Engineer: The target is an Hpt domain-containing protein from Kordiimonas. The site mixes acidic and amide side chains with aromatic and aliphatic ones, across helices and a loop. How does an antibody Fv satisfy the polar groups while covering the oily ones?

Target sequence: MSDEDDFAYANDPELIEQFVNWTTEAVEELKTIVSNLAGDEVSTGDAAVRIYDLAHNIKGMGSSFDFPLMTDAGNSLCVYIKNLSGDQPVTQRVVDAHVKVFEVVLTHKIQGSGGEKGDAIRKRLAAIISET

Starting heavy and light chains: VH: EVQLQQSGAELVKPGASVKLSCKASGYTFTRYSMHWVKQRPGRGLEWIGRIFPGSGNTKYNLKFKSKATLTVDKPSSTAYMQLSSLTSEDSAVYYCARLDFGPGLRLLYWGQGTTLTVSS VL: QAVVTQESALTTSPGETVTLTCRSSTGLEKHELFLNWVQEKPRHLFTGLIGGASNRVPGVPARFSGSLIGNKAALTITGAQTEDEAIYFCALYINTQLVFGGGTKLTVL

Co-folded model of the target and the binder:
């Protein structure tokens, strides 16, 4: 009962494909938001709200499908957005770094912790956030 | 706009087979699983099975495994359900529904239903 | 296997808050993202309301909200309206199967 139920969703290849498809679309939206910030087409506040929503959803779904690196990167982006003061802009470099991680995980379908490479990615994201 | 247009009502005799259709429009047909659901008065909703149009892969409720066969025609964006060896217990309204993903699973878009009456 | 249980019927009045509940024989805590609510209106008009236990589908009125605590999922309608009279199903996707509750008929008088 408990062992089978813990990852029942991660054992459904078609459901994983739907998760991958949704996450790919979310990543493309993140890229569009960042492009619009560079062009001054979307307010920084509106962008922060949408980026947070997308990251939060990626975080939650990553846990359900045994993609903890996706979950950790989603959480990292959520925390970054939450820590911005009301007048601080969203930094394109930070969002781009997280998008890169999401893309790597999607392209290689990295389930599980990701091992040493996963740990290095987590450290790199923390470093990029601290530099800003 | 996402739409699922189902075939019209069917009146058939016991022992026959019927093939119901569900034509999808407004989205990329191969990216979402299509689910089939049976509704009888007072019996609620019963999940029959699903097909992933991109791969053709199916999963069935065990109760319906020998009753229903799910297929797709990708060029016409149409899902089909064939019901065999019909009995009066098969009289119901049948729906197709698209499983949406994000966030969380949901059956957001439903067809209008096809009424099947099995009568001698 | 999993059995999903809902109230068979509830009655409310316009402007009142009503809560519909959904429970599973196998528990709900680990299945939040796979629990959803569907509304059936007359003439077989089905639409999704809530996905992932609490995520309102775009276009669904804000008076609808979902929650999950322990083994109880809830659909709350804050300020019910006459057009909310419908049958509400919860559905759980578990072990590659969709399992529907029996549906709650909501009457708004």
């Amino acid at each position: 009962m408990s062992d089978e139920d813990d990852f029942a969703y991660a054992n459904d290849p078609e459901l994983i494909e739907q998760f991958v498809n949704w996450t790919t679309e979310a990543v493309e939206e993140l890229k569009t938001i960042v492009s619009n910030l560079a062009g001054d087409e979307v307010s920084t506040g509106d962008a922060a709200v949408r980026i947070y929503d997308l990251a939060h959803n990626i975080k939650g779904m990553g846990s359900s499908f045994d993609f903890p690196l996706m979950t950790d990167a989603g959480n990292s982006l959520c925390v970054y957005i939450k820590n911005l003061s009301g007048d601080q802009p969203v930094t394109q470099r930070v969002v781009d770094a997280h998008v890169k991680v999401f893309e790597v995980v999607l392209t290689h379908k990295i389930q599980g912790s990701g091992g040493e490479k996963g740990d290095a990615i987590r450290k790199r994201l923390a470093a990029i956030i601290s530099e800003t | 706009e996402v739409q699922l247009q189902q075939s019209g009502a069917e009146l058939v005799k016991p022992g026959a087979s019927v093939k119901l259709s569900c034509k999808a429009s407004g989205y990329t047909f191969t990216r979402y699983s299509m689910h089939w659901v049976k509704q009888r008065p007072g019996r609620g909703l019963e999940w029959i099975g699903r097909i992933f149009p991109g791969s053709g892969n199916t999963k069935y409720n065990l109760k319906f495994k020998s009753k229903a066969t799910l297929t797709v025609d990708k060029p016409s964006s149409t899902a089909y359900m064939q019901l065999s060896s019909l009995t009066s217990e098969d009289s119901a309204v049948y729906y197709c529904a698209r499983l949406d993903f994000g966030p969380g699973l949901r059956l957001l878009y439903w067809g209008q239903g096809t009424t099947l009456t099995v009568s001698s | 296997q999993a059995v999903v249980t809902q109230e068979s019927a509830l009655t409310t009045s316009p402007g009142e808050t009503v809560t519909l509940t959904c429970r599973s024989s196998t528990g709900l805590e680990k299945h939040e993202l796979f629990l959803n609510w569907v509304q059936e209106k007359p003439r077989h008009l089905f639409t999704g309301l809530i996905g992932g236990a609490s995520n309102r589908v775009p276009g669904v009125p804000a008076r609808f909200s979902g929650s999950l605590i322990g083994n109880k999922a809830a659909l709350t309608i804050t300020g019910a309206q006459t057009e909310d009279e419908a049958i509400y199903f919860c559905a759980l996707y578990i072990n590659t199967q969709l399992v529907f509750g029996g549906g709650t008929k909501l009457t708004v008088l």

Analyst: Every structure and binding verdict here is computed, not measured. Numbering is sequential along each chain. Antibody residues are marked heavy or light, and the rest belong to the target. The parent is the best design so far.

Engineer: Light Phe34, in CDR-L1, rests against Tyr9, Ser64 and Phe65. Would light phenylalanine 34 to tyrosine make predicted binding better or worse?

Analyst: Worse. The model cannot place this design reliably, so its contacts are unknown. The added hydroxyl may be crowded, or buried without a partner.

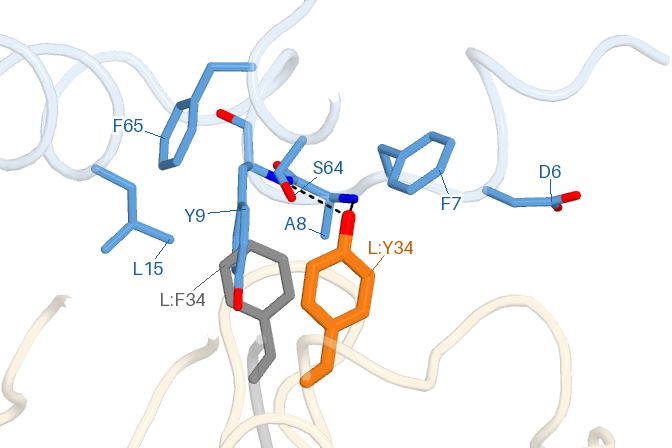
Light phenylalanine 34 to tyrosine, with the old side chain gray, the new one orange, and target residues including Tyr9, Ser64 and Phe65 blue. The close-ups each come from a single predicted structure, whose polar contacts are dashed; the text counts only contacts that most of the models share.

Engineer: Heavy Phe101, in CDR-H3, lies against Leu15, Gln18, Phe19, Met61 and Phe65. Heavy phenylalanine 101 to leucine: keep or toss?

Analyst: Either, as predicted binding is about the same, so the parent stays. Leucine keeps those contacts except Leu15, and heavy Asn57 stops resting on Glu14. This largely oily patch seems to accept a hydrophobic side chain without a ring.

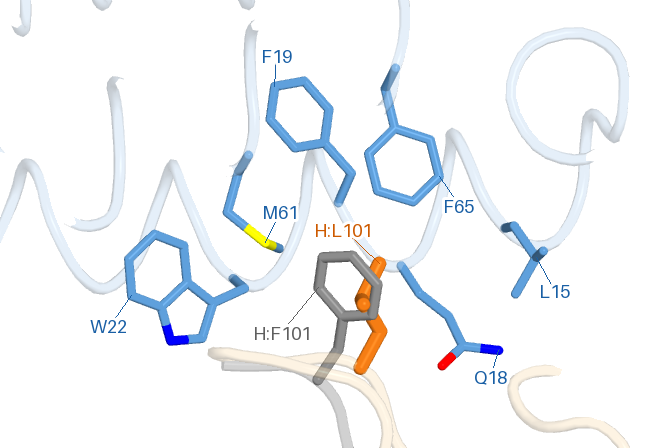
Heavy phenylalanine 101 to leucine, with Leu15, Gln18, Phe19, Trp22, Met61 and Phe65.

Engineer: Heavy Arg31, in CDR-H1, grazes Gln18, Asn21 and Glu25. Would heavy arginine 31 to valine bind any differently?

Analyst: Yes, more weakly, by prediction, and no dependable pose emerges. Valine's short hydrocarbon side chain cannot hydrogen-bond, which probably suits these polar neighbours poorly.

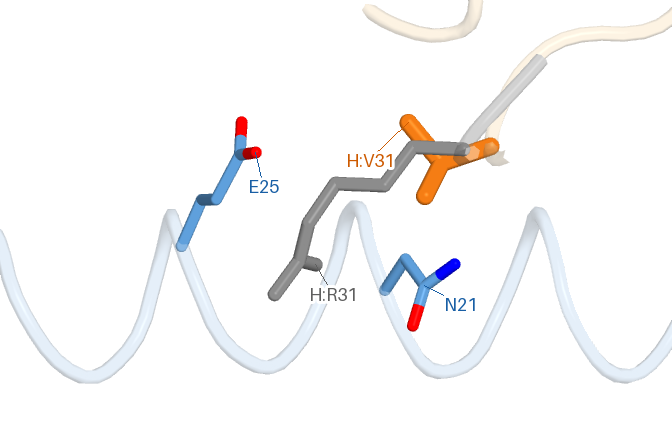
Heavy arginine 31 to valine, with Asn21 and Glu25.

Engineer: Heavy Gly102, in CDR-H3, brushes Trp22 and Met61. True or false: heavy glycine 102 to threonine outperforms the parent.

Analyst: False, the two are predicted to tie. Threonine settles against Trp22, so there appears to be room for a small side chain, but little reward.

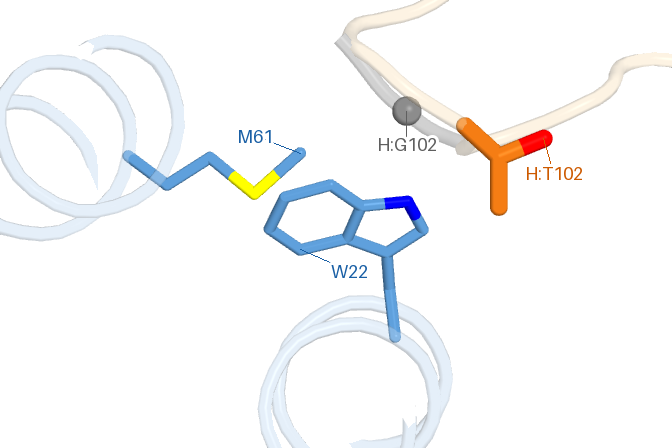
Heavy glycine 102 to threonine, with Trp22 and Met61.

Engineer: Heavy Tyr32, in CDR-H1, lightly touches Gln18 and Glu25. Is heavy tyrosine 32 to phenylalanine better or worse?

Analyst: Neither, in the prediction. Phenylalanine only grazes Gln18. Elsewhere, light His31 meets Phe7, and heavy Asn57 no longer leans on Glu14. The hydroxyl seems to contribute little in this parent.

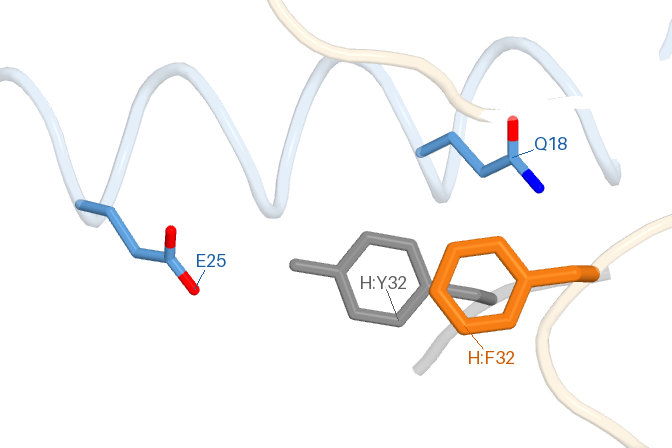
Heavy tyrosine 32 to phenylalanine, with Gln18 and Glu25.

Engineer: Heavy Leu105, in CDR-H3, just reaches Leu15. Keep or toss heavy leucine 105 to methionine?

Analyst: Either; modelled binding is unaffected, and the parent stands. Methionine makes the same faint contact, so a more flexible hydrophobic chain apparently adds nothing.

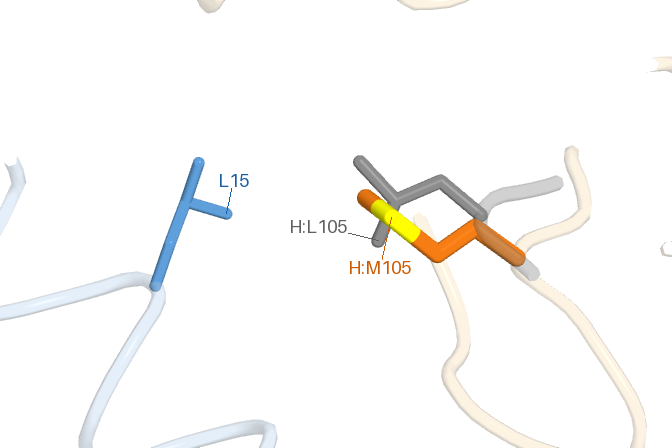
Heavy leucine 105 to methionine, with Leu15.

Engineer: Heavy Phe52, in CDR-H2, lies against Glu14. Would heavy phenylalanine 52 to leucine change binding?

Analyst: Yes, it is predicted to weaken, and the complex's arrangement becomes uncertain. A flat ring may cover the glutamate's carbon stem in a way that branched leucine cannot.

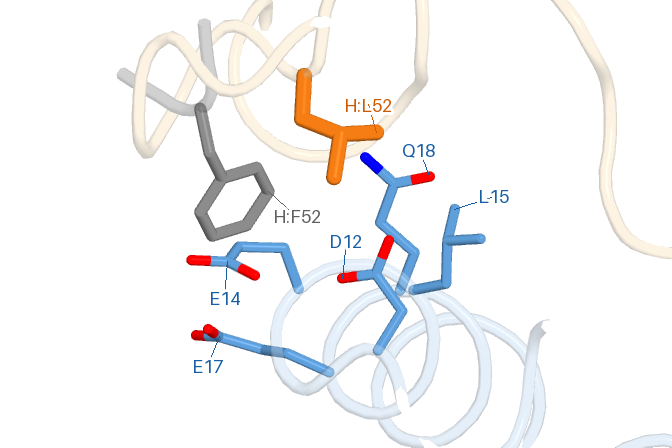
Heavy phenylalanine 52 to leucine, with Glu14 and nearby Asp12, Leu15, Glu17 and Gln18.

Engineer: Back to heavy Leu105 and its faint touch on Leu15. True or false: heavy leucine 105 to phenylalanine beats the parent.

Analyst: False, they come out level in the model. The ring does lie against Leu15, Gln18 and Phe65. Light Lys30 and light His31 also reach Phe7, and light Leu33 reaches Phe65. More contact need not mean stronger predicted binding.

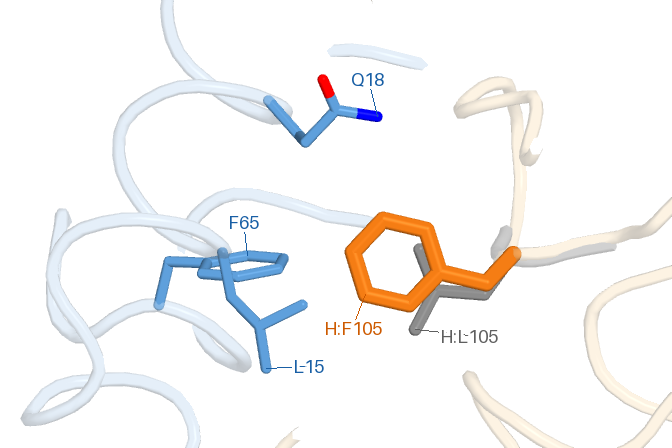
Heavy leucine 105 to phenylalanine, with Leu15, Gln18 and Phe65.

Engineer: From that same marginal contact, would heavy leucine 105 to isoleucine be better or worse?

Analyst: Better, by prediction, and this design becomes the parent. Isoleucine still only skims Leu15, so the contacts do not explain the gain. Its branch next to the backbone, which leucine, methionine and phenylalanine lack, might steady the loop.

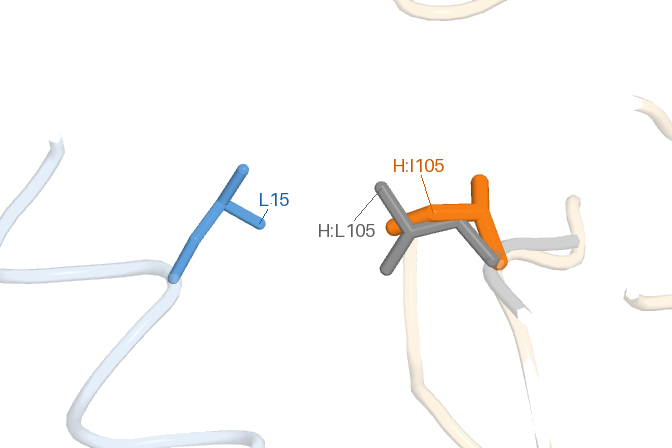
Heavy leucine 105 to isoleucine, with Leu15.

Engineer: In this parent, heavy Tyr32 grazes Gln18. Heavy tyrosine 32 to methionine: keep or toss?

Analyst: Either, since expected binding holds steady, and tyrosine stays. Methionine also grazes Gln18, while heavy Arg50 gains a salt bridge with Glu14 and light His31 rests on Tyr9. With so slight a contact, the ring seems dispensable in this parent.

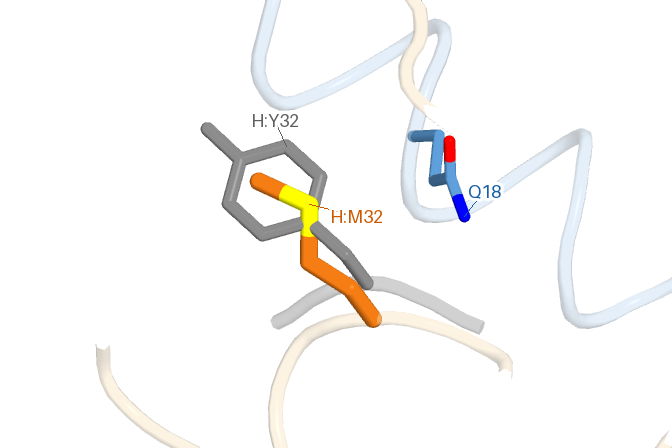
Heavy tyrosine 32 to methionine, with Gln18.

Engineer: Light Leu28, in CDR-L1, has no lasting contact with the target. Would light leucine 28 to alanine bind any differently?

Analyst: Yes, the model has it binding more weakly. Alanine makes no steady contact either. Heavy Ser33 gains a hydrogen bond to Gln18, but light Lys30 loses its salt bridge with Asp6, and heavy Pro103 leaves Trp22. The leucine may support its loop's shape from behind.

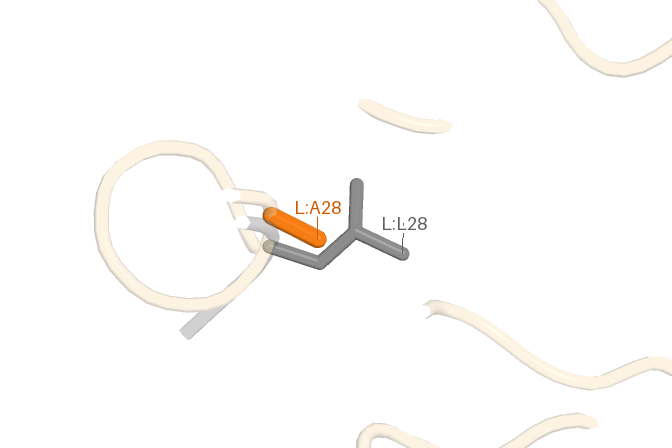
Light leucine 28 to alanine, with no target residue close enough to be drawn.

Engineer: Heavy Arg31 now forms a salt bridge with Glu25. True or false: heavy arginine 31 to histidine outperforms the parent.

Analyst: True, it is predicted to bind far better, and it becomes the parent. Histidine hydrogen-bonds to Glu25 and lies against Asn21, which its backbone also hydrogen-bonds. Next door, heavy Tyr32 settles onto Trp22 and Glu25 and hydrogen-bonds to the latter.

That comes despite losing the contacts of heavy Pro103 with Trp22, light Lys30 with Asp6, and light Phe34 with Ser64. A compact polar ring probably lets the loop sit closer than arginine does, while keeping the hydrogen bonding that valine lacks.

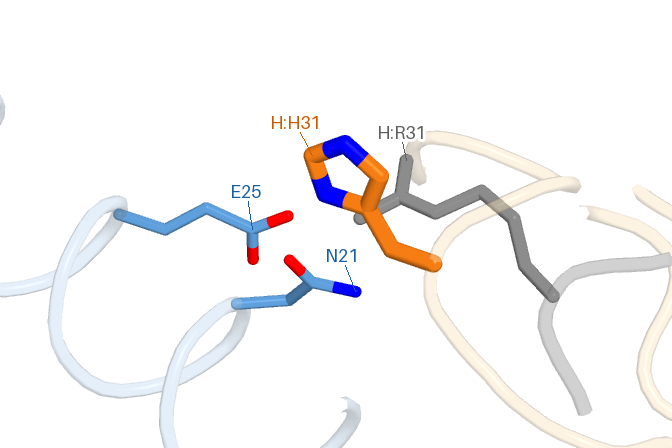
Heavy arginine 31 to histidine, with Asn21 and Glu25.

Engineer: Light Tyr93, in CDR-L3, sits against Tyr9 and Leu15 and hydrogen-bonds to Asp12. Is light tyrosine 93 to tryptophan better or worse?

Analyst: Far worse, in the prediction. Tryptophan merely brushes Phe7 and Tyr9, and the Asp12 bond is gone. Light Thr96 also loses Asp12, though light Phe34 picks up Phe7. The larger ring probably fits badly, and it has no hydroxyl to offer the aspartate.

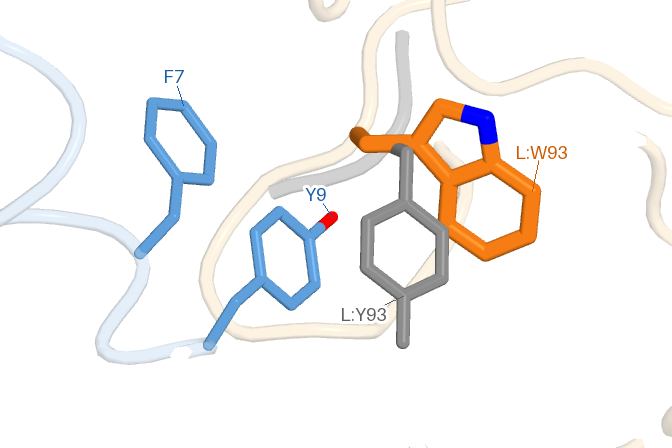
Light tyrosine 93 to tryptophan, with Phe7 and Tyr9, and the old binder laid onto the new pose.

Engineer: Heavy Ser55, in CDR-H2, just touches Glu14. Keep or toss heavy serine 55 to asparagine?

Analyst: Keep; predicted binding improves. Asparagine hydrogen-bonds to Glu14, and heavy Arg50 now leans on that glutamate too. The longer amide likely reaches a carboxylate that serine only approaches.

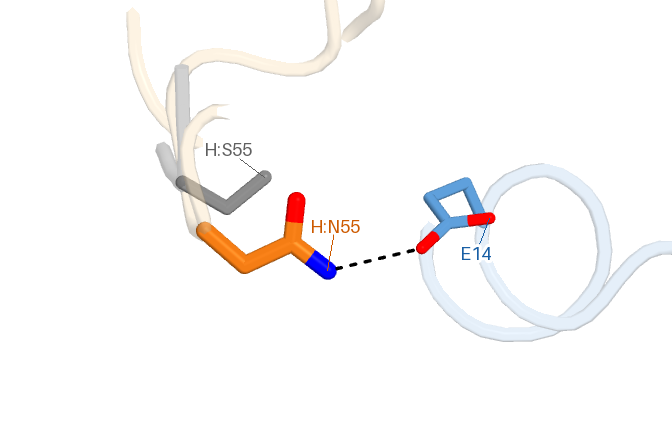
Heavy serine 55 to asparagine, with Glu14.

Engineer: Which design is best overall?

Analyst: That one, with three heavy-chain mutations: leucine 105 to isoleucine, arginine 31 to histidine, and serine 55 to asparagine. It is predicted to bind far better than the starting design, and its interface is modelled with confidence.

Its sequence is: VH: EVQLQQSGAELVKPGASVKLSCKASGYTFTHYSMHWVKQRPGRGLEWIGRIFPGNGNTKYNLKFKSKATLTVDKPSSTAYMQLSSLTSEDSAVYYCARLDFGPGIRLLYWGQGTTLTVSS VL: QAVVTQESALTTSPGETVTLTCRSSTGLEKHELFLNWVQEKPRHLFTGLIGGASNRVPGVPARFSGSLIGNKAALTITGAQTEDEAIYFCALYINTQLVFGGGTKLTVL

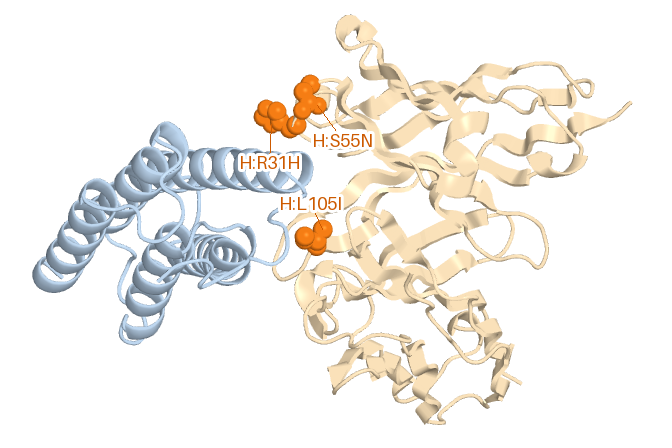
The whole final complex, with the target pale blue, the binder pale orange, and side chains that differ from the start as orange spheres.

Engineer: So what does this target want from a binder?

Analyst: The predictions favor a hydrophobic centre bordered by well-placed hydrogen bonds. Heavy Phe101 covers the patch around Leu15, Phe19, Trp22, Met61 and Phe65, though leucine serves about as well in the starting design. Heavy Ile105 and light Leu33 also meet Phe65 in the final model.

Around that centre, they favor a compact polar ring at heavy 31, facing Asn21 and Glu25, with heavy Tyr32 and heavy Ser33 bonding to Glu25 and Gln18. Glu14 takes an aromatic ring at heavy 52 and amides at heavy 55 and 57. Heavy Arg50 pairs with both Glu14 and Asp12, and Asp12 also takes a hydrogen bond from light Tyr93.

They disfavor valine at heavy 31, leucine at heavy 52, an added hydroxyl at light 34 and, especially, tryptophan at light 93. They also argue against trimming light Leu28, even though it has no steady hold on the target.